A lysine projecting from a helix, with an aspartate and an asparagine close by, marked the binding site on the target, a bacterial DUF2853 family protein. The site was otherwise rich in acidic residues and extended along the helix into an adjoining loop. The binder was a nanobody (VHH) of 119 residues.

Target sequence: MSKRDDLIAKYADDLKNKCGMTPDMDLLTKVTIGCGPSIYNDDASTVAGSQASELETVKNNFLMKKLGLADGPQLMDGINSVIETYGKSERSKYRAVVYYMLTKHFGKESTYG

Starting binder sequence: EVQLVESGGGLVKPGGSLRLSCAASGFTVSTRIMFWFRQAPGKEREFVSAIDQDGDIDYADSVKGRFTISRDNAKNSLYLQMNSLRAEDTAVYYCVTVDSDGRKDKVYWGQGTLVTVSS

Backbone model:
Amino acid sequence: MSKRDDLIAKYADDLKNKCGMTPDMDLLTKVTIGCGPSIYNDDASTVAGSQASELETVKNNFLMKKLGLADGPQLMDGINSVIETYGKSERSKYRAVVYYMLTKHFGKESTYG
Amino acid sequence: EVQLVESGGGLVKPGGSLRLSCAASGFTVSTRIMFWFRQAPGKEREFVSAIDQDGDIDYADSVKGRFTISRDNAKNSLYLQMNSLRAEDTAVYYCVTVDSDGRKDKVYWGQGTLVTVSS
Repeated sequence: MSKRDDLIAKYADDLKNKCGMTPDMDLLTKVTIGCGPSIYNDDASTVAGSQASELETVKNNFLMKKLGLADGPQLMDGINSVIETYGKSERSKYRAVVYYMLTKHFGKESTYG
Repeated sequence: EVQLVESGGGLVKPGGSLRLSCAASGFTVSTRIMFWFRQAPGKEREFVSAIDQDGDIDYADSVKGRFTISRDNAKNSLYLQMNSLRAEDTAVYYCVTVDSDGRKDKVYWGQGTLVTVSS
């Protein structure tokens, strides 16, 4: 049994039912693969949303490093928008879902081919 | 309790057609995302198709144009019409849904139904 496919089903459900987005399953799969083995660790696979150090990590390691975006206030504005959309009713936010939403927010789908 | 029971698998020649069914109980199929996944011998499970509660549909690239997902709300059932079958479609096919009503999402898998595409 592939634990990744189990997680991808959970991520698609969160996108639809908690974030109001129809998931593009091809993109979601690529984003999930790109997160690497951290998706199998409960602490590393989620984003708390209320911790500034964790959001800074998303900005630096994902938006700037992976997506190639230049630093600027729009990066944190995008992160806060995604967290607000996801987090109004959700205590734990999956990292792959946050990254998927940010990829769509900044129009960087081409990063995943 | 949530239960998913697949049926309709069997042996079919290349180019043939087969229709899979998934009977659901313990929830209403129209209220959740429903998935088909498959697992070929010696390979990882892979996504095949999904239909959500709004009727939005997605397919894996390898099956687009050949497979059609649908549901029948009156029968509380999910279907996968498989046309133009190829040897690489040989796999156990699984019906899948997610329950997110609790504090932690839970994924439900059926037992699977075997599809064999062979001369």

Residues were numbered sequentially along each chain, without an antibody numbering scheme. Nothing was assayed; all structures and effects on binding were predicted by a model.

In the starting complex, that lysine, target Lys16, lay against the binder's CDR1 and CDR2 loops. CDR3 covered the target helix from Asp6 to Asp13, while framework residues met the target's N-terminal end and Met25. Each round compared one mutation with the parent, meaning the best design up to that point.

## Round 1: position 107

The binder with tyrosine in place of Val107 was predicted to bind less avidly than the parent. This CDR3 valine had rested against target Asp6 and Lys10. The variant could not be placed reliably, so crowding by the larger ring remained a conjecture. Valine was retained.

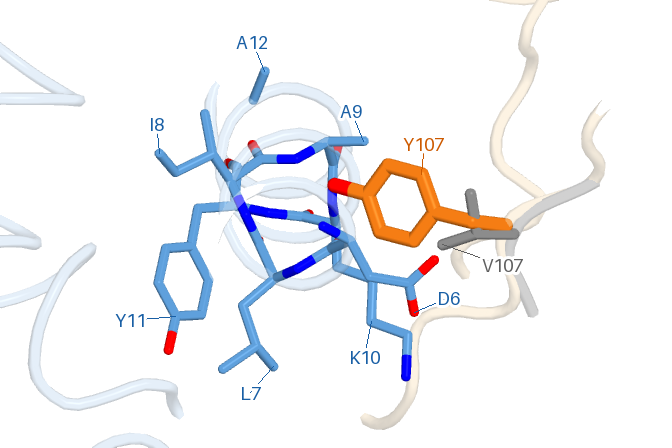
Tyrosine (orange) in place of binder Val107 (gray), overlaid on the parent's pose, with target residues (blue) including Asp6, Ala9 and Lys10. Each close-up shows one of several predicted models, with close polar atoms joined by dashes; the text follows the consensus of the predictions, so the two can differ.

## Round 2: position 58

Glutamine in place of Asp58 was expected to make the binder more potent at binding the target. The CDR2 aspartate had touched target Met25 and hydrogen-bonded to its backbone, but lay near the similarly charged target Asp24. Glutamine kept only the packing, suggesting that relief of repulsion outweighed the lost bond. This variant became the parent.

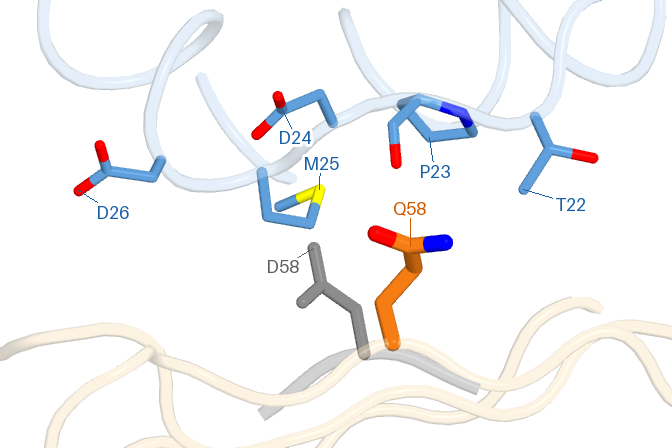
Glutamine in place of binder Asp58, with target Pro23, Asp24 and Met25.

## Round 3: position 100

Weaker binding was computed for tyrosine in place of binder Ser100. The CDR3 serine had grazed target Asp13, whereas tyrosine only brushed target Lys18 and Glu90. The ring apparently found no surface on which to bury itself, and serine stayed.

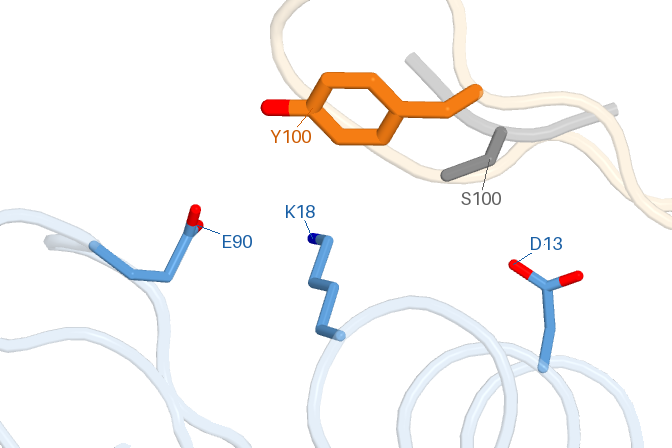
Tyrosine in place of binder Ser100, with target Asp13, Lys18 and Glu90.

## Round 4: position 53

Carrying glutamate in place of Gln53, the binder formed a far weaker modelled interaction than the parent. The CDR2 glutamine had hydrogen-bonded to target Asn17. No dependable pose emerged for the variant, although added negative charge plausibly suited this acidic surface poorly. The mutation was dropped.

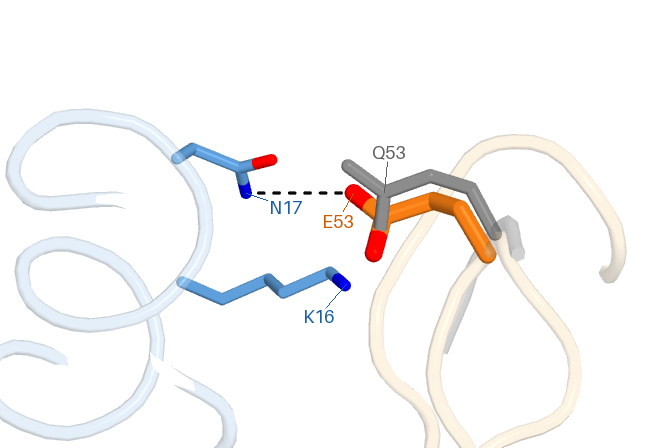
Glutamate in place of binder Gln53, with target Lys16 and Asn17.

## Round 5: position 107

With asparagine in place of binder Val107, predicted affinity was diminished. Valine had packed against target Asp6 and Lys10; asparagine kept the lysine contact and hydrogen-bonded to the side chain and backbone of that aspartate. These bonds may not have repaid the cost of stripping water from an amide. The parent stood.

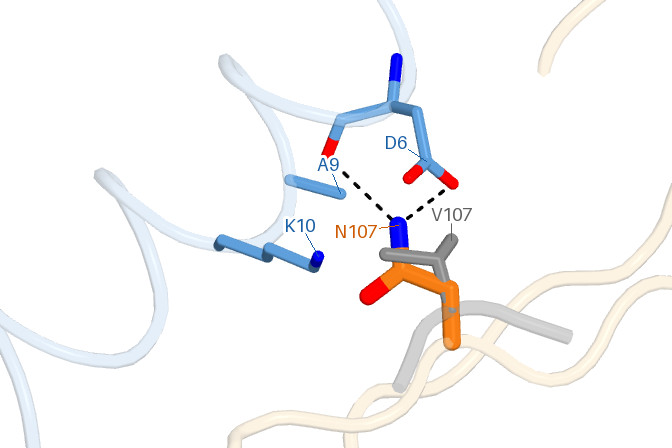
Asparagine in place of binder Val107, with target Asp6, Ala9 and Lys10.

## Round 6: position 98

With glutamate in place of binder Val98, affinity was expected to fall sharply. This CDR3 valine had covered target Ala9 and Asp13. The variant's placement was uncertain, but a carboxylate would presumably sit badly between a methyl group and another acid. Valine was kept.

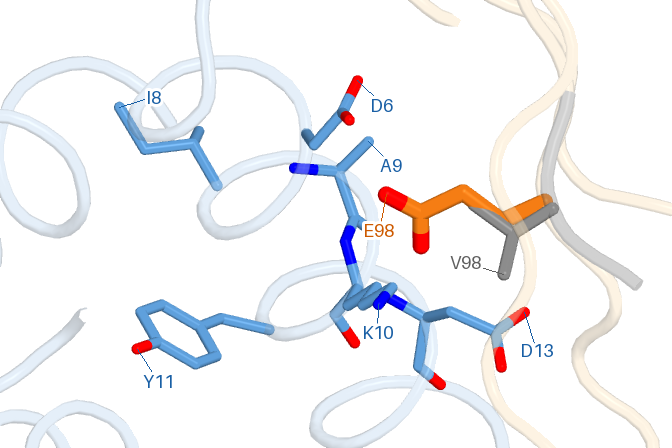
Glutamate in place of binder Val98, overlaid on the parent's pose, with target Ala9, Lys10 and Asp13.

## Round 7: position 105

The binder with serine in place of Asp105 was predicted to bind more avidly than the parent. The CDR3 aspartate had leaned on target Lys10 while lying close to target Asp13 and Asp14. Serine preserved the lysine contact without the charge, probably easing repulsion. The mutation was carried forward alongside binder Gln58.

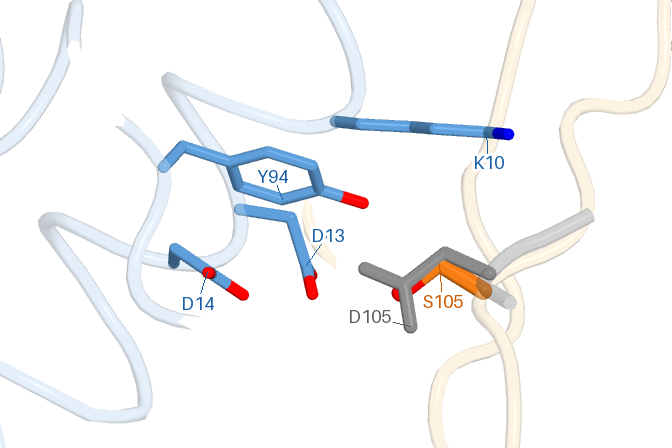
Serine in place of binder Asp105, with target Lys10, Asp13 and Asp14.

## Round 8: position 52

Glutamate in place of Asp52 was expected to leave the binder far less potent at binding. The CDR2 aspartate had both packed and formed a salt bridge with target Lys16. Glutamate still touched the lysine but lost the bridge, and binder Ile33 lost its own contact there. The extra methylene seemingly displaced the charge without any compensating gain. The parent was unchanged.

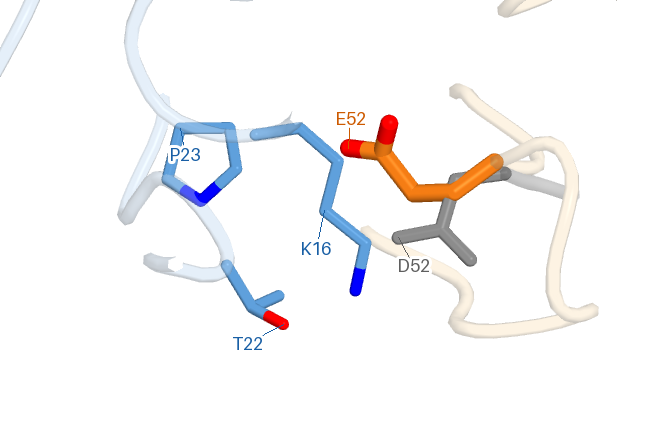
Glutamate in place of binder Asp52, with target Lys16, Thr22 and Pro23.

## Round 9: position 54

Glutamate in place of binder Asp54 gave weaker computed binding. The salt bridge from this CDR2 position to target Lys16 survived, but the aspartate's packing against that lysine did not. The shorter acid appeared to fit more snugly and was retained.

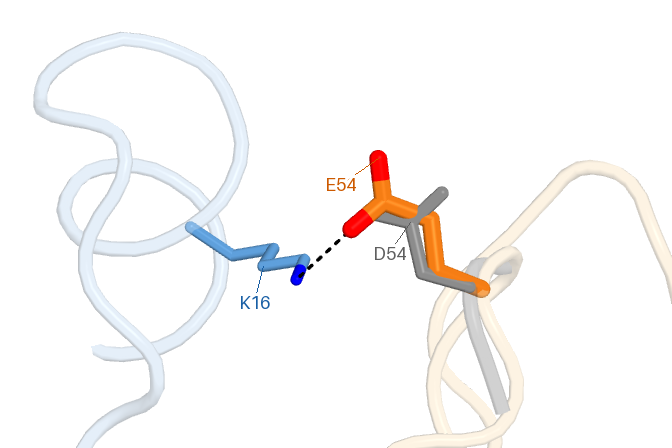
Glutamate in place of binder Asp54, with target Lys16.

## Round 10: position 53

Carrying glutamate in place of Gln53, now in the parent containing Ser105, the binder formed a much weaker predicted interaction. Glutamate kept the hydrogen bond to target Asn17, but gave up glutamine's packing against target Lys16 and brought negative charge near target Asp13. Binder Arg45 also parted from target Asp5. Repulsion was a likely contributor, and glutamine stayed.

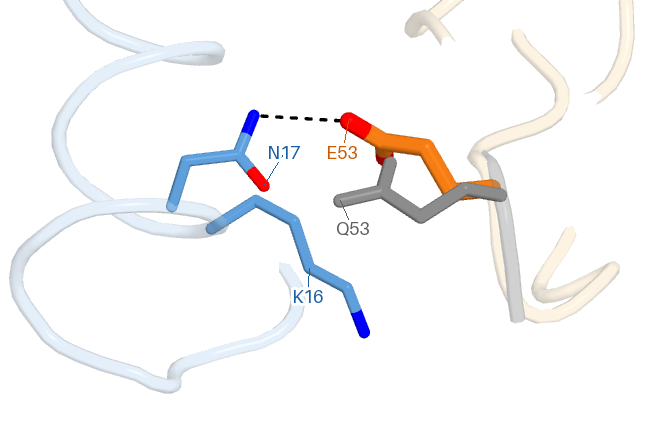
Glutamate in place of binder Gln53, with target Lys16 and Asn17.

## Round 11: position 107

With asparagine in place of binder Val107, also revisited in the newer parent, modelled affinity was greatly diminished. Valine had lain across target Asp6, Ala9 and Lys10. Asparagine again hydrogen-bonded to the aspartate and touched both it and the lysine, but left the alanine, while binder Val98 gained contact with the lysine. The position seemed to prefer compact nonpolar packing to added hydrogen bonds, and valine remained.

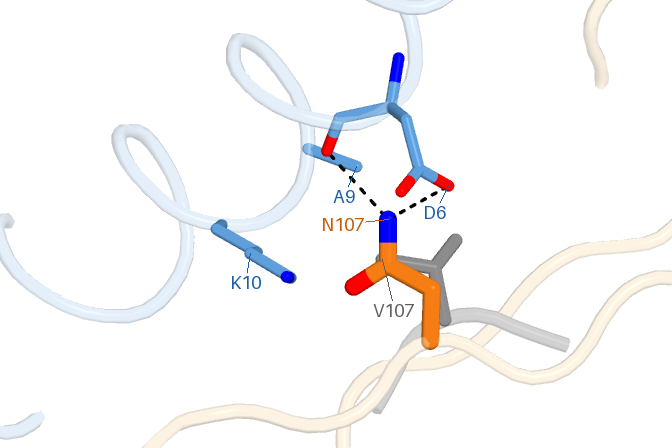
Asparagine in place of binder Val107, with target Asp6, Ala9 and Lys10.

## Round 12: position 33

With arginine in place of binder Ile33, affinity was predicted to drop steeply. This CDR1 isoleucine had rested on target Lys16. A long, positive side chain might have crowded or repelled the lysine, though no trustworthy pose was available to confirm either. The mutation was set aside.

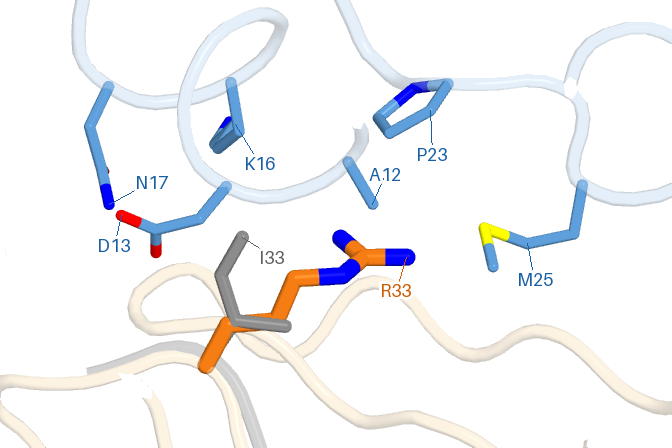
Arginine in place of binder Ile33, with target Ala12, Asp13 and Lys16.

## Round 13: position 58

The binder with tyrosine in place of Gln58 was expected to bind less avidly than the parent. Tyrosine exchanged glutamine's contact with target Met25 for packing against target Thr22 and Pro23, and binder Asp61 came against target Asp26. Leaving the methionine, or bringing those acids together, may have been costly. Glutamine was kept.

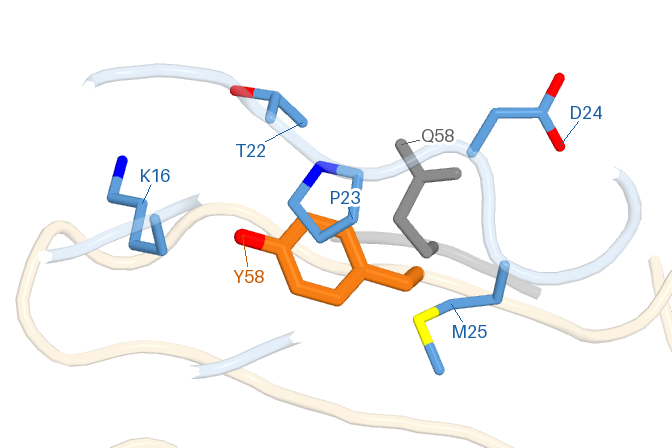
Tyrosine in place of binder Gln58, with target Thr22, Pro23 and Met25.

## Round 14: position 33

Tryptophan in place of Ile33 was predicted to render the binder much less potent at binding. Isoleucine had contacted target Lys16, whereas the variant had no well-defined pose. Together with the arginine result, this suggested limited room at the position regardless of charge. Isoleucine stayed.

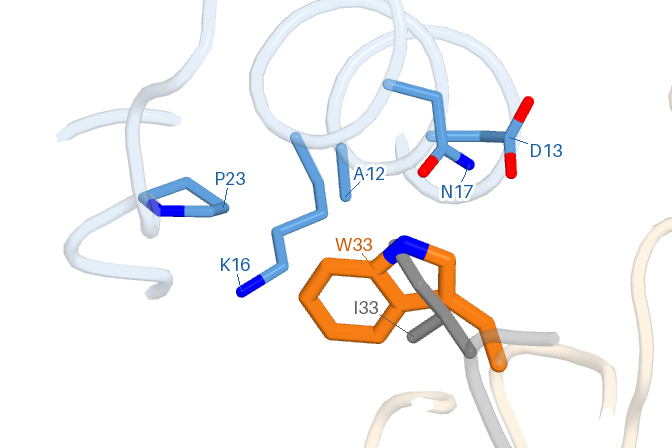
Tryptophan in place of binder Ile33, with target Ala12, Asp13 and Lys16.

## Round 15: position 98

Weaker binding was computed for isoleucine in place of binder Val98. Contact with target Asp13 persisted, but packing shifted from target Ala9 to Lys10, and binder Arg45 lost touch with target Asp5. Even one added carbon may have disturbed the seating on the helix. The parent was retained.

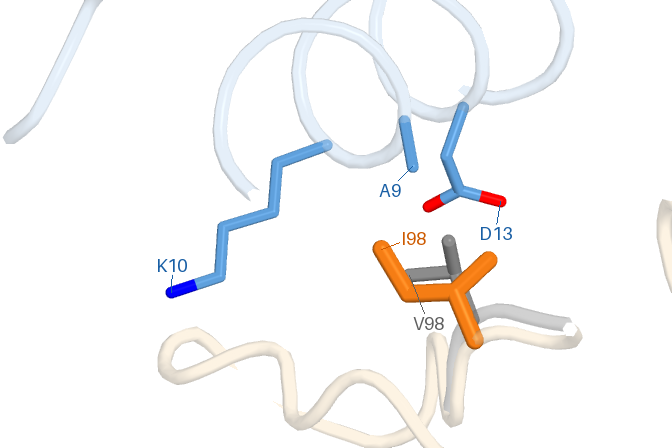
Isoleucine in place of binder Val98, with target Ala9, Lys10 and Asp13.

## Round 16: position 52

Carrying glycine in place of Asp52, the binder formed a far weaker modelled interaction than the parent. The aspartate's salt bridge and packing with target Lys16 disappeared, and glycine made no lasting contact. That uncompensated loss probably accounted for the result, and the mutation was not kept.

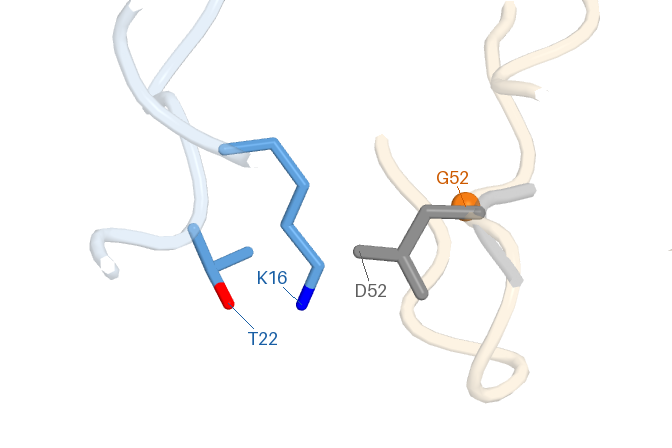
Glycine in place of binder Asp52, with target Lys16 and Thr22.

## Round 17: position 52

With phenylalanine in place of binder Asp52, predicted affinity improved over the parent. The salt bridge to target Lys16 was lost, but the ring lay against that lysine and reached target Thr22 and Pro23. Binder Gln58 also gained a hydrogen bond to the backbone of target Met25. Unlike glutamate or glycine, phenylalanine apparently repaid the missing bridge with broader packing, while binder Asp54 and Asp56 paired with the lysine's charge. This variant became the parent.

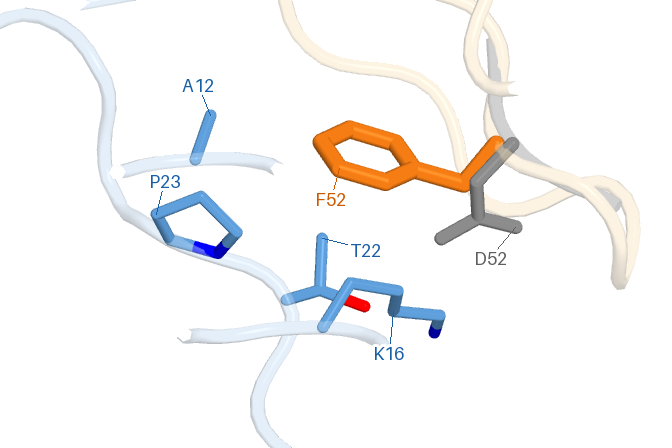
Phenylalanine in place of binder Asp52, with target Lys16, Thr22 and Pro23.

## Round 18: position 35

With tryptophan in place of binder Phe35, affinity was expected to decrease greatly. The larger CDR1 ring kept phenylalanine's contacts with target Ala9 and Ala12 and added target Met25. However, binder Gln58 traded its packing against target Pro23 and Met25 for a hydrogen bond to the proline's backbone, and binder Asp56 lost its packing against target Thr22. The indole may have pushed CDR2 out of position. Phenylalanine was retained.

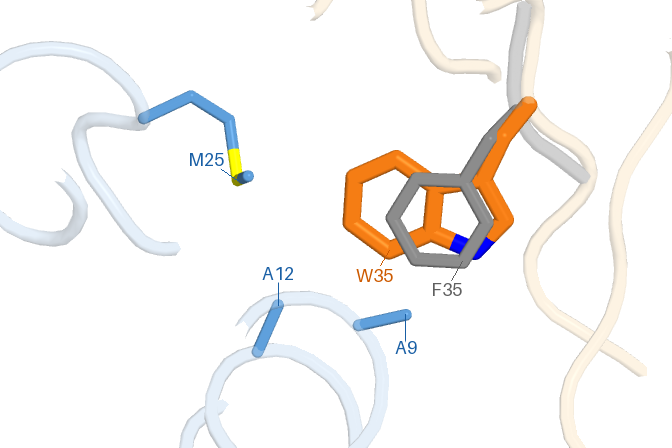
Tryptophan in place of binder Phe35, with target Ala9, Ala12 and Met25.

## The final design

The best design overall was that of round 17, with glutamine in place of Asp58, serine in place of Asp105 and phenylalanine in place of Asp52. It was predicted to bind far better than the starting design, and its interface was modelled with confidence.

Final binder sequence: EVQLVESGGGLVKPGGSLRLSCAASGFTVSTRIMFWFRQAPGKEREFVSAIFQDGDIQYADSVKGRFTISRDNAKNSLYLQMNSLRAEDTAVYYCVTVDSDGRKSKVYWGQGTLVTVSS

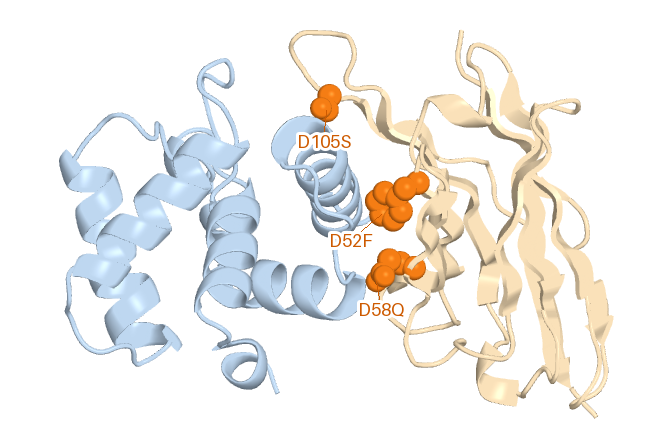
The whole final complex, with the target pale blue, the binder pale orange and side chains differing from the start as orange spheres.

## What the target wanted from a binder

The predictions favored surrounding target Lys16 with both nonpolar surface and negative charge. Binder Ile33 and Phe52 supplied the packing, with the ring extending to the target loop, and binder Asp54 and Asp56 supplied the salt bridges. Near the target's own acids, neutral polar side chains were preferred: binder Gln53 at target Asn17, binder Gln58 at target Met25 and binder Ser105 at target Lys10. The small binder Ser100 hydrogen-bonded to target Asp13.

Along the target helix around Ala9, the predictions favored closely sized hydrophobic residues, namely binder Val98, Val107 and Phe35. The binder's framework completed the interface, although it was never varied: Phe37, Arg45 and Trp109 met target Asp5, binder Glu44 paired with target Arg4, and binder Phe47 covered target Met25.

The predictions disfavored acids at binder positions 53, 58, 98 and 105, lengthened acids at 52 and 54, and glycine at 52. They also disfavored the larger side chains tried at 33, 35, 98, 100 and 107, tyrosine at 58, and asparagine at 107 despite its added hydrogen bonds.